Target, a sulfurtransferase from an Acidiferrobacteraceae bacterium: MVENVWFLVDQAEEQIDVLSVEEFENEISAGTAVGLDIRDTRDRIRQGVIANTLHAPRGMLEFLVDPNSGYHDSMFDPSKRYILYCGLGGQSALAAKTMLEMGYKNVGHLGPGLTGWGEAGKPIDTVDK

Starting design, a 63-residue minibinder: MPEETEEERRRREKELFREFRRKFSELLKDPDFKEFFFSDGGKALKIAEAFYRELKERAERAQ

In silico complex, binder last:
Amino acid sequence: MVENVWFLVDQAEEQIDVLSVEEFENEISAGTAVGLDIRDTRDRIRQGVIANTLHAPRGMLEFLVDPNSGYHDSMFDPSKRYILYCGLGGQSALAAKTMLEMGYKNVGHLGPGLTGWGEAGKPIDTVDK
Amino acid sequence: MPEETEEERRRREKELFREFRRKFSELLKDPDFKEFFFSDGGKALKIAEAFYRELKERAERAQ
């Protein structure tokens, strides 16, 4: 039997910070956390992005966060706070759990994702890449 | 009637979004809805927003 991915998402959320739209907005604007869009470039173009967040696509994330992988991106510093987002809060929950398991101590995600952000009427910026 | 604290509101909203995710994933098992939802990636987000908004509104009316 294949495990239910939404059960795994629920389990991940028990181990990480889960932020509401307002909590995420406040931390990004105050600079207390680095927001990370982990969606593919195609989704960013089709759906837009949240301003003042960085992009680290899900498929490379484990390699980018590891300072010893050879793929490390300097945006990743284990002493900082990272709040990930995606469309529905599924991928971002799993990705945040992976970062926690790899040694990042201060990681969470935007629980309702871009879906909740848009539902709340928050601005979504267009991008061409 | 007791006023909801901010912590209680945040918990309720998190659980509500989890309920939305479960319900939405069941809708996507319908092949006609799945085809509709995935036909235009730009519209997919707006469709999800609309269903989540409706779920929230129904939860508010259930008092």
């Amino acid at each position: 039997m294949v495990e239910n991915v939404w059960f795994l998402v629920d389990q991940a959320e028990e181990q990480i910070d889960v932020l509401s739209v307002e909590e995420f907005e406040n931390e990004i604007s105050a600079g207390t956390a680095v927001g990370l869009d982990i969606r593919d470039t195609r989704d960013r173009i089709r759906q837009g992005v949240i301003a003042n967040t960085l992009h680290a696509p899900r498929g490379m994330l484990e390699f980018l966060v590891d300072p010893n992988s050879g793929y490390h991106d300097s945006m990743f510093d284990p002493s900082k706070r990272y709040i990930l987002y995606c469309g529905l809060g599924g991928q971002s929950a799993l990705a945040a759990k992976t970062m926690l398991e790899m040694g990042y101590k201060n990681v969470g995600h935007l629980g309702p994702g871009l879906t909740g952000w848009g539902e709340a009427g928050k601005p979504i910026d267009t991008v061409d890449k | 009637m007791p006023e909801e604290t901010e912590e209680e509101r945040r918990r309720r909203e998190k659980e509500l979004f989890r309920e939305f995710r479960r319900k939405f994933s069941e809708l996507l098992k319908d092949p006609d809805f799945k085809e509709f939802f995935f036909s235009d990636g730009g519209k997919a987000l707006k469709i999800a927003e609309a269903f989540y908004r409706e779920l929230k509104e129904r939860a508010e009316r259930a008092q």

The site on the target centres on a largely uncharged patch formed by L88, G111, P112, L114 and T115. Around it lie W6, V18, Q47 and the acidic D10, E13, E23 and E119. The binder meets this surface with its first and third helices. Every structure and outcome here comes from computer prediction, and none has been confirmed by experiment. Each candidate is built on, and compared with, the working design, meaning the best one so far.

## Candidate 1

Q: What do Y52->N and K56->Q do in the binder's third helix?

A: Computed binding goes down sharply. Y52 rests against the target's G116 and E119, and K56 forms a salt bridge with E119. The amides supply neither a ring nor a charge, and the candidate cannot be placed reliably on the target.

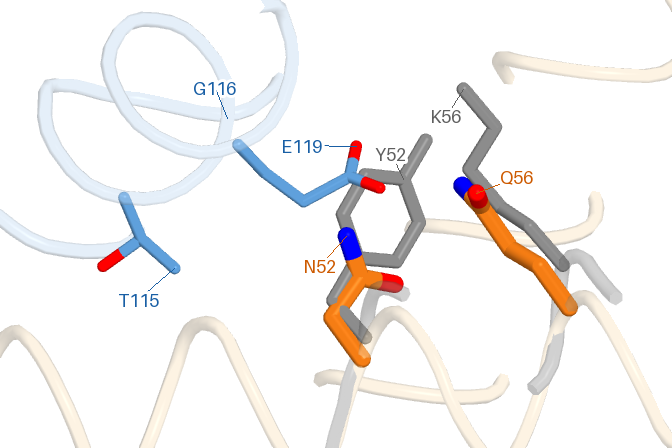
Y52->N and K56->Q near target T115, G116 and E119, with old side chains gray, new ones orange and target residues blue. Each close-up shows one of several predicted models, with close polar atoms joined by dashes; only those that persist from model to model count as bonds in the text.

## Candidate 2

Q: What about E7->A in the first helix and S39->E in the second?

A: Computed binding goes up, and this becomes the working design. Neither position keeps a steady hold on the target before or after, so the contacts do not explain the gain.

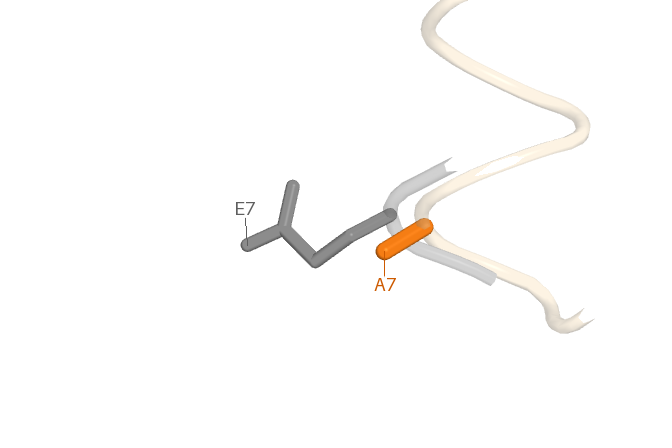
E7->A, with no target residue near enough to draw.

## Candidate 3

Q: How does the first helix take E15->R and F17->Y?

A: The pair sends computed binding down. Position 15 makes no lasting contact either way. F17 sits among the target's L88, G111, P112 and T115, whereas tyrosine leaves L88 and T115, touches V18 and hydrogen-bonds to target E13. Its hydroxyl may draw the ring away from the patch.

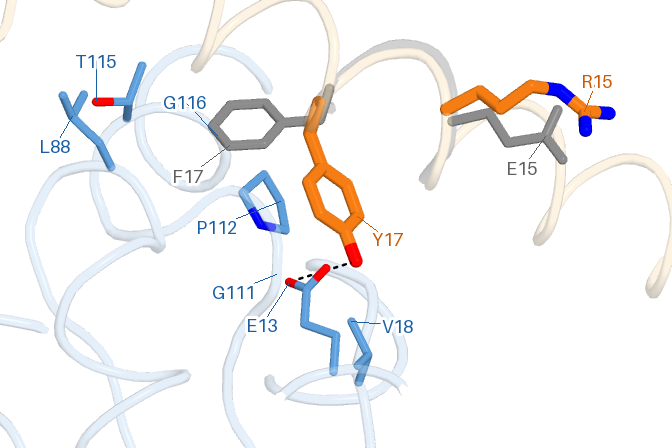
F17->Y and E15->R, with target E13, V18, L88, G111, P112 and T115.

## Candidate 4

Q: What follows from G41->S and E49->I in the third helix?

A: Computed binding rises, and both changes are kept. The backbone of G41 hydrogen-bonds to target Q47, while serine here bonds to target R46. Isoleucine retains the glutamate's contacts with target T115 and G118 and adds E119. Removing a negative charge beside that acid plausibly helps, though either change could be responsible.

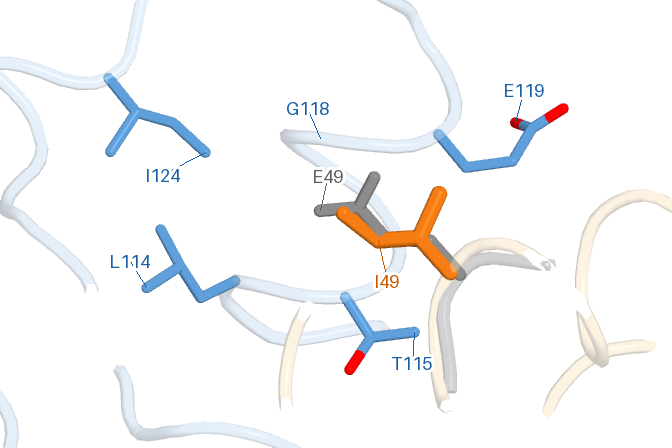
E49->I beside target T115, G118 and E119.

## Candidate 5

Q: How do K14->R and S25->A fare in the first helix?

A: They take computed binding up and join the working design. Arginine lies against target V18, as lysine does, and also hydrogen-bonds to its backbone. Alanine keeps the serine's contact with target W6 while being less polar and generally better at forming helices. Their contributions cannot be separated here.

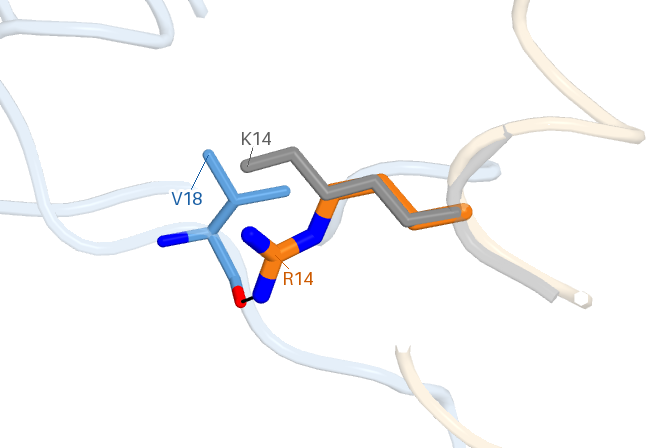
K14->R next to target V18.

## Candidate 6

Q: Suppose two first-helix rings take a hydroxyl, through F17->Y and F24->Y?

A: Computed binding falls steeply. Y24 settles against target L88, which F24 only grazes. Y17 again trades the target's L88 and T115 for E13 and V18, and the hydrogen bond to E13 apparently fails to compensate.

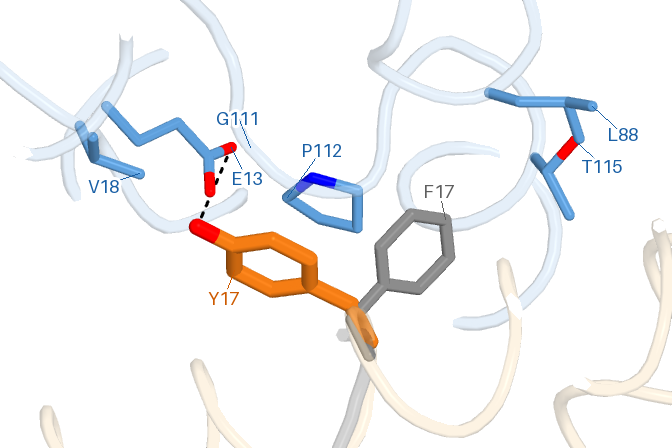
F17->Y among target E13, V18, L88, G111, P112 and T115.

## Candidate 7

Q: And if F17->Y comes with R53->K in the third helix?

A: Again computed binding goes far down. Y17 loses target L88 and T115, this time without gaining a hydrogen bond. K53 still touches target E119 but lacks the arginine's salt bridge and its bond to that residue's backbone.

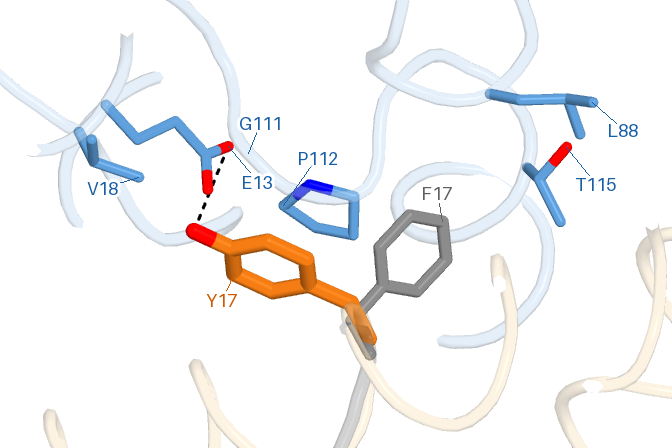
F17->Y, with target V18, L88, G111, P112 and T115 around it.

## Candidate 8

Q: What happens with R10->Q in the first helix and R53->Y in the third?

A: A large drop in computed binding follows. These arginines pair with the target's E23 and E119, respectively. Neutral replacements cannot form salt bridges, which may be why no dependable bound arrangement emerges.

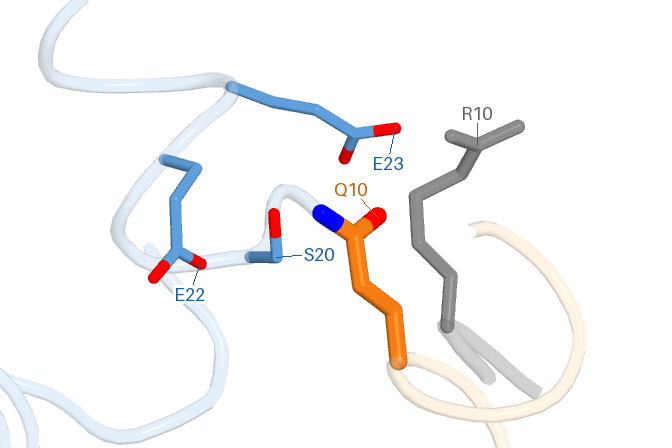
R10->Q near target S20, E22 and E23.

## Candidate 9

Q: What is the effect of R10->K and R14->K in the first helix?

A: Computed binding stays about level, and the working design keeps its arginines. K10 preserves the salt bridge to target E23. K14 touches target V18 without the backbone hydrogen bond, suggesting that this bond is dispensable.

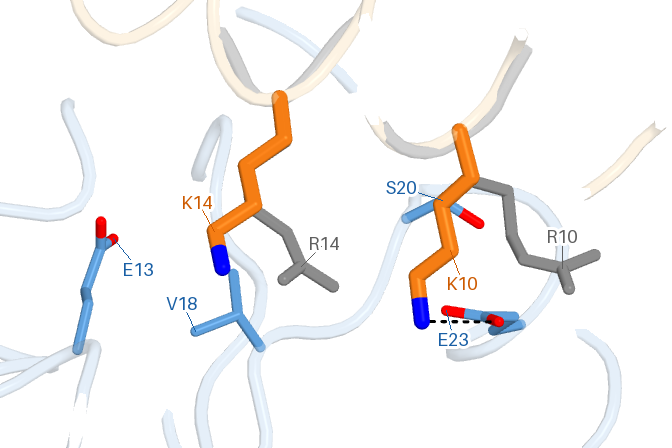
R10->K and R14->K, with target E13, V18, S20 and E23.

## Candidate 10

Q: Where do R9->H in the first helix and I49->L in the third lead?

A: Computed binding goes down a long way. R9 only brushes target E22, and histidine has no steady partner. Leucine keeps target G118 and E119 but loses T115, as does the binder's neighbouring A48. Isoleucine's branching near the backbone may fit better, although the change at position 9 could also matter.

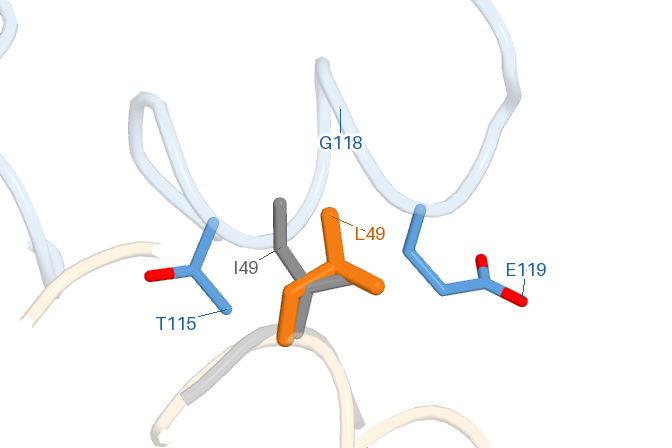
I49->L beside target T115, G118 and E119.

## Candidate 11

Q: How does the third helix respond to S41->N and R53->F?

A: Computed binding drops heavily. In the working design, the backbone of S41 now bonds to target Q47, and R53 holds target E119 through charge and hydrogen bonding. Phenylalanine's side chain can do neither, but the candidate's placement is too uncertain to reveal new contacts.

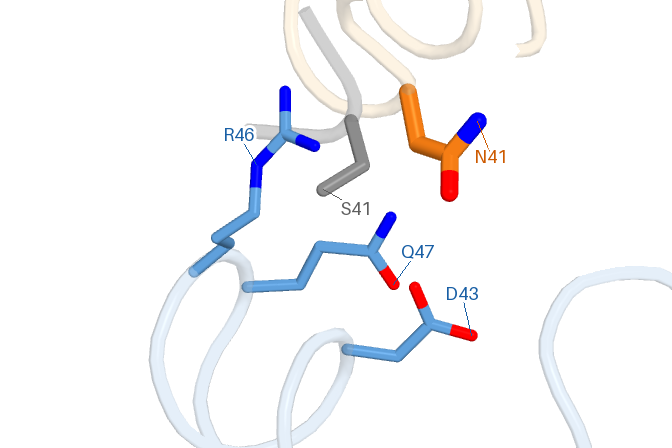
S41->N near target D43, R46 and Q47.

## Candidate 12

Q: What comes of I49->N and Y52->N, also in the third helix?

A: They bring computed binding far down. I49 and Y52 together cover the target's T115, G116, G118 and E119. Small polar asparagines probably cannot replace that broad surface, and no trustworthy complex is predicted.

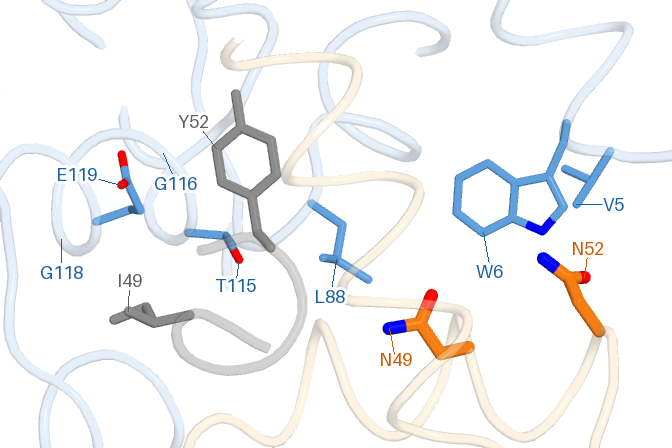
I49->N and Y52->N laid onto the working design's pose, with target T115, G116, G118 and E119.

## Candidate 13

Q: What if the first helix receives R14->V and R18->N?

A: The fall in computed binding is large. R14 reaches the backbone of target V18, and R18 forms salt bridges with target D10 and E13. Both replacements are shorter and uncharged, and the binder finds no clear position. Since lysine appears tolerable at 14, lost charge or reach is a likely cause.

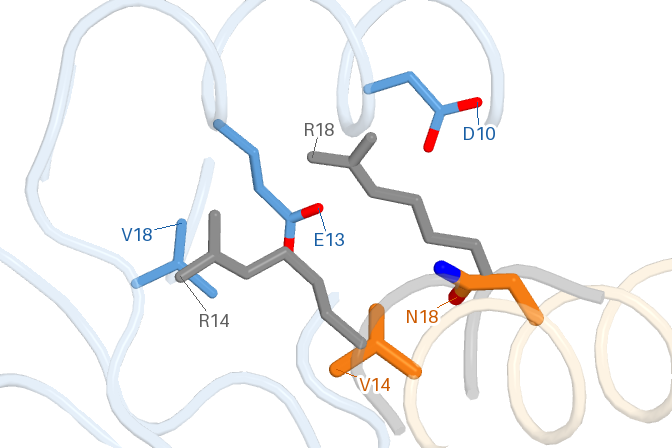
R14->V and R18->N overlaid on the working design's pose, with target D10, E13 and V18.

## Candidate 14

Q: How about R14->G with F20->Y in the same helix?

A: Computed binding declines. Tyrosine keeps the contact of F20 with target L88 and adds T115, but glycine gives up target V18 and may loosen the helix. The binder's R18 also loses its salt bridge to target D10.

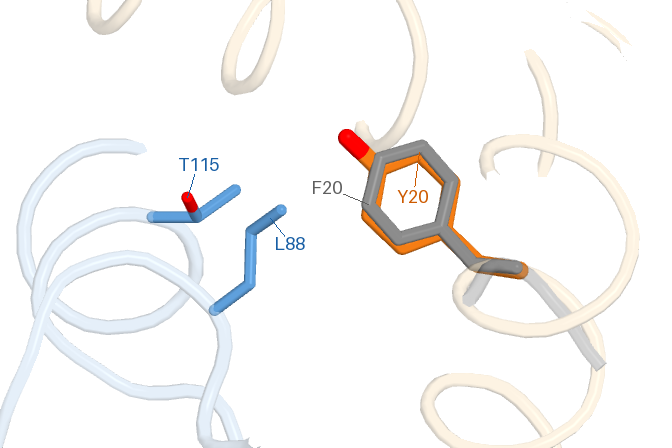
F20->Y beside target L88 and T115.

## Candidate 15

Q: What do F17->I in the first helix and L45->Y in the third produce?

A: Computed binding goes down greatly. Y45 keeps the leucine's contacts with target Q47 and L114 and bonds to the L114 backbone. I17 retains target G111 and P112 but misses L88 and T115, perhaps because it lacks the span of a ring.

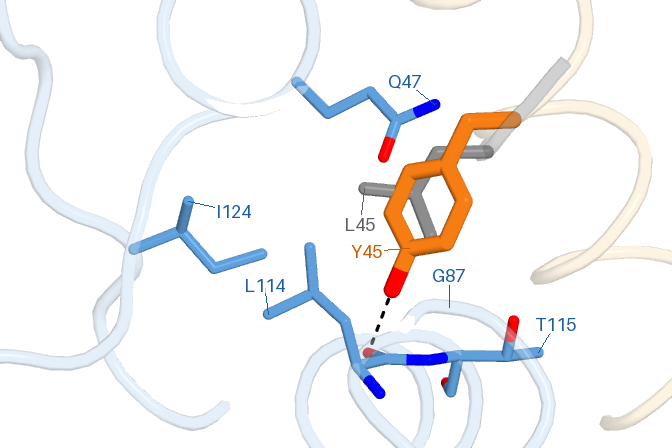
L45->Y among target Q47, L114, T115 and I124.

## Candidate 16

Q: What happens when F24->Y is paired with R53->K?

A: Down goes computed binding. Y24 leans on target L88, while K53 again loses the salt bridge and backbone bond to target E119. The drop is smaller than when either change accompanies F17->Y, which points to position 17 as especially sensitive.

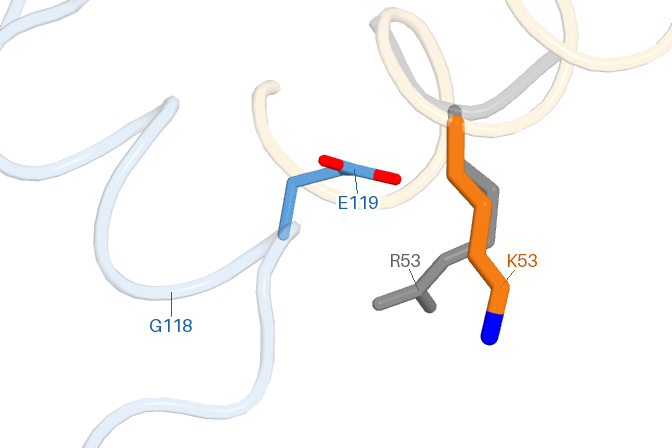
R53->K next to target G118 and E119.

## Candidate 17

Q: How does R10->K fare alongside L45->F?

A: Computed binding ends up lower. K10 keeps its salt bridge to target E23, and F45 extends to target T115 and I124, while the binder's A48 loses T115. As R10->K appears tolerated in candidate 9, the bulkier ring is the likelier cause, despite its added contacts.

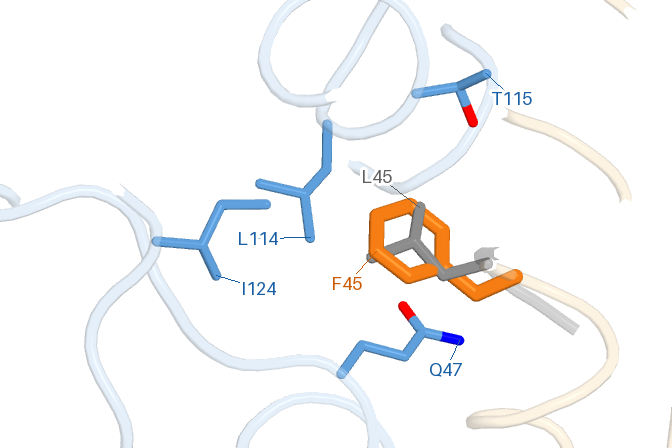
L45->F with target Q47, L114, T115 and I124.

## Candidate 18

Q: What results from R10->Q and F17->M in the first helix?

A: This pair moves computed binding down. Glutamine replaces the salt bridge to target E23 with a hydrogen bond. Flexible methionine touches only P112 of the target patch that F17 covers. Either loss could contribute.

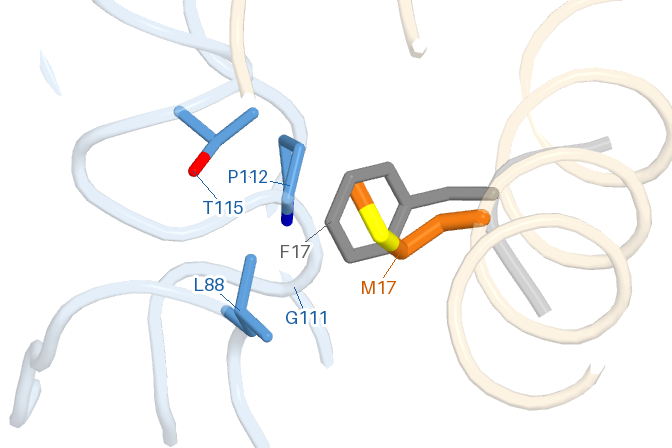
F17->M near target L88, G111, P112 and T115.

## The resulting design

The best design overall is candidate 5, carrying E7->A, K14->R, S25->A, S39->E, G41->S and E49->I. Its computed binding is far above that of the start, and its interface is predicted with confidence.

Final sequence: MPEETEAERRRRERELFREFRRKFAELLKDPDFKEFFFEDSGKALKIAIAFYRELKERAERAQ

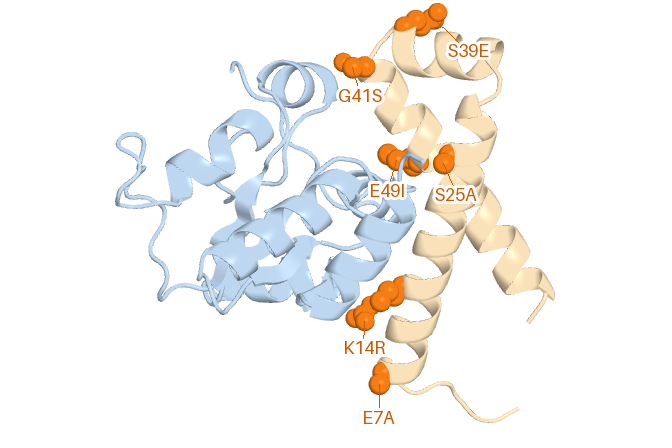
The whole final complex, with the target pale blue, the binder pale orange and side chains that differ from the start as orange spheres.

## What this target wants

The predictions favor a nonpolar centre flanked by positive charges, though paired changes make each position's role an inference. In the centre, they favor the binder's F17 across target L88, G111, P112 and T115, with F20 alongside. On the third helix they favor L45 against target Q47 and L114, and branched I49 and aromatic Y52 over the target's T115 to E119 stretch. Small residues suit binder positions 25 and 41, facing target W6 and Q47.

Around the centre, they favor arginine or lysine at binder positions 10 and 14, facing target E23 and V18. The binder's R18 and R21 meet target D10 and E13, and its R53 and K56 meet target E119, with arginine apparently preferred at 53.

The predictions argue against tyrosine or nonaromatic residues at 17, rings at 45, leucine at 49, asparagine at 49 or 52, and neutralizing the charges that face the target's acids. They favor preserving these contacts over trading them for an extra hydrogen bond or a bulkier side chain.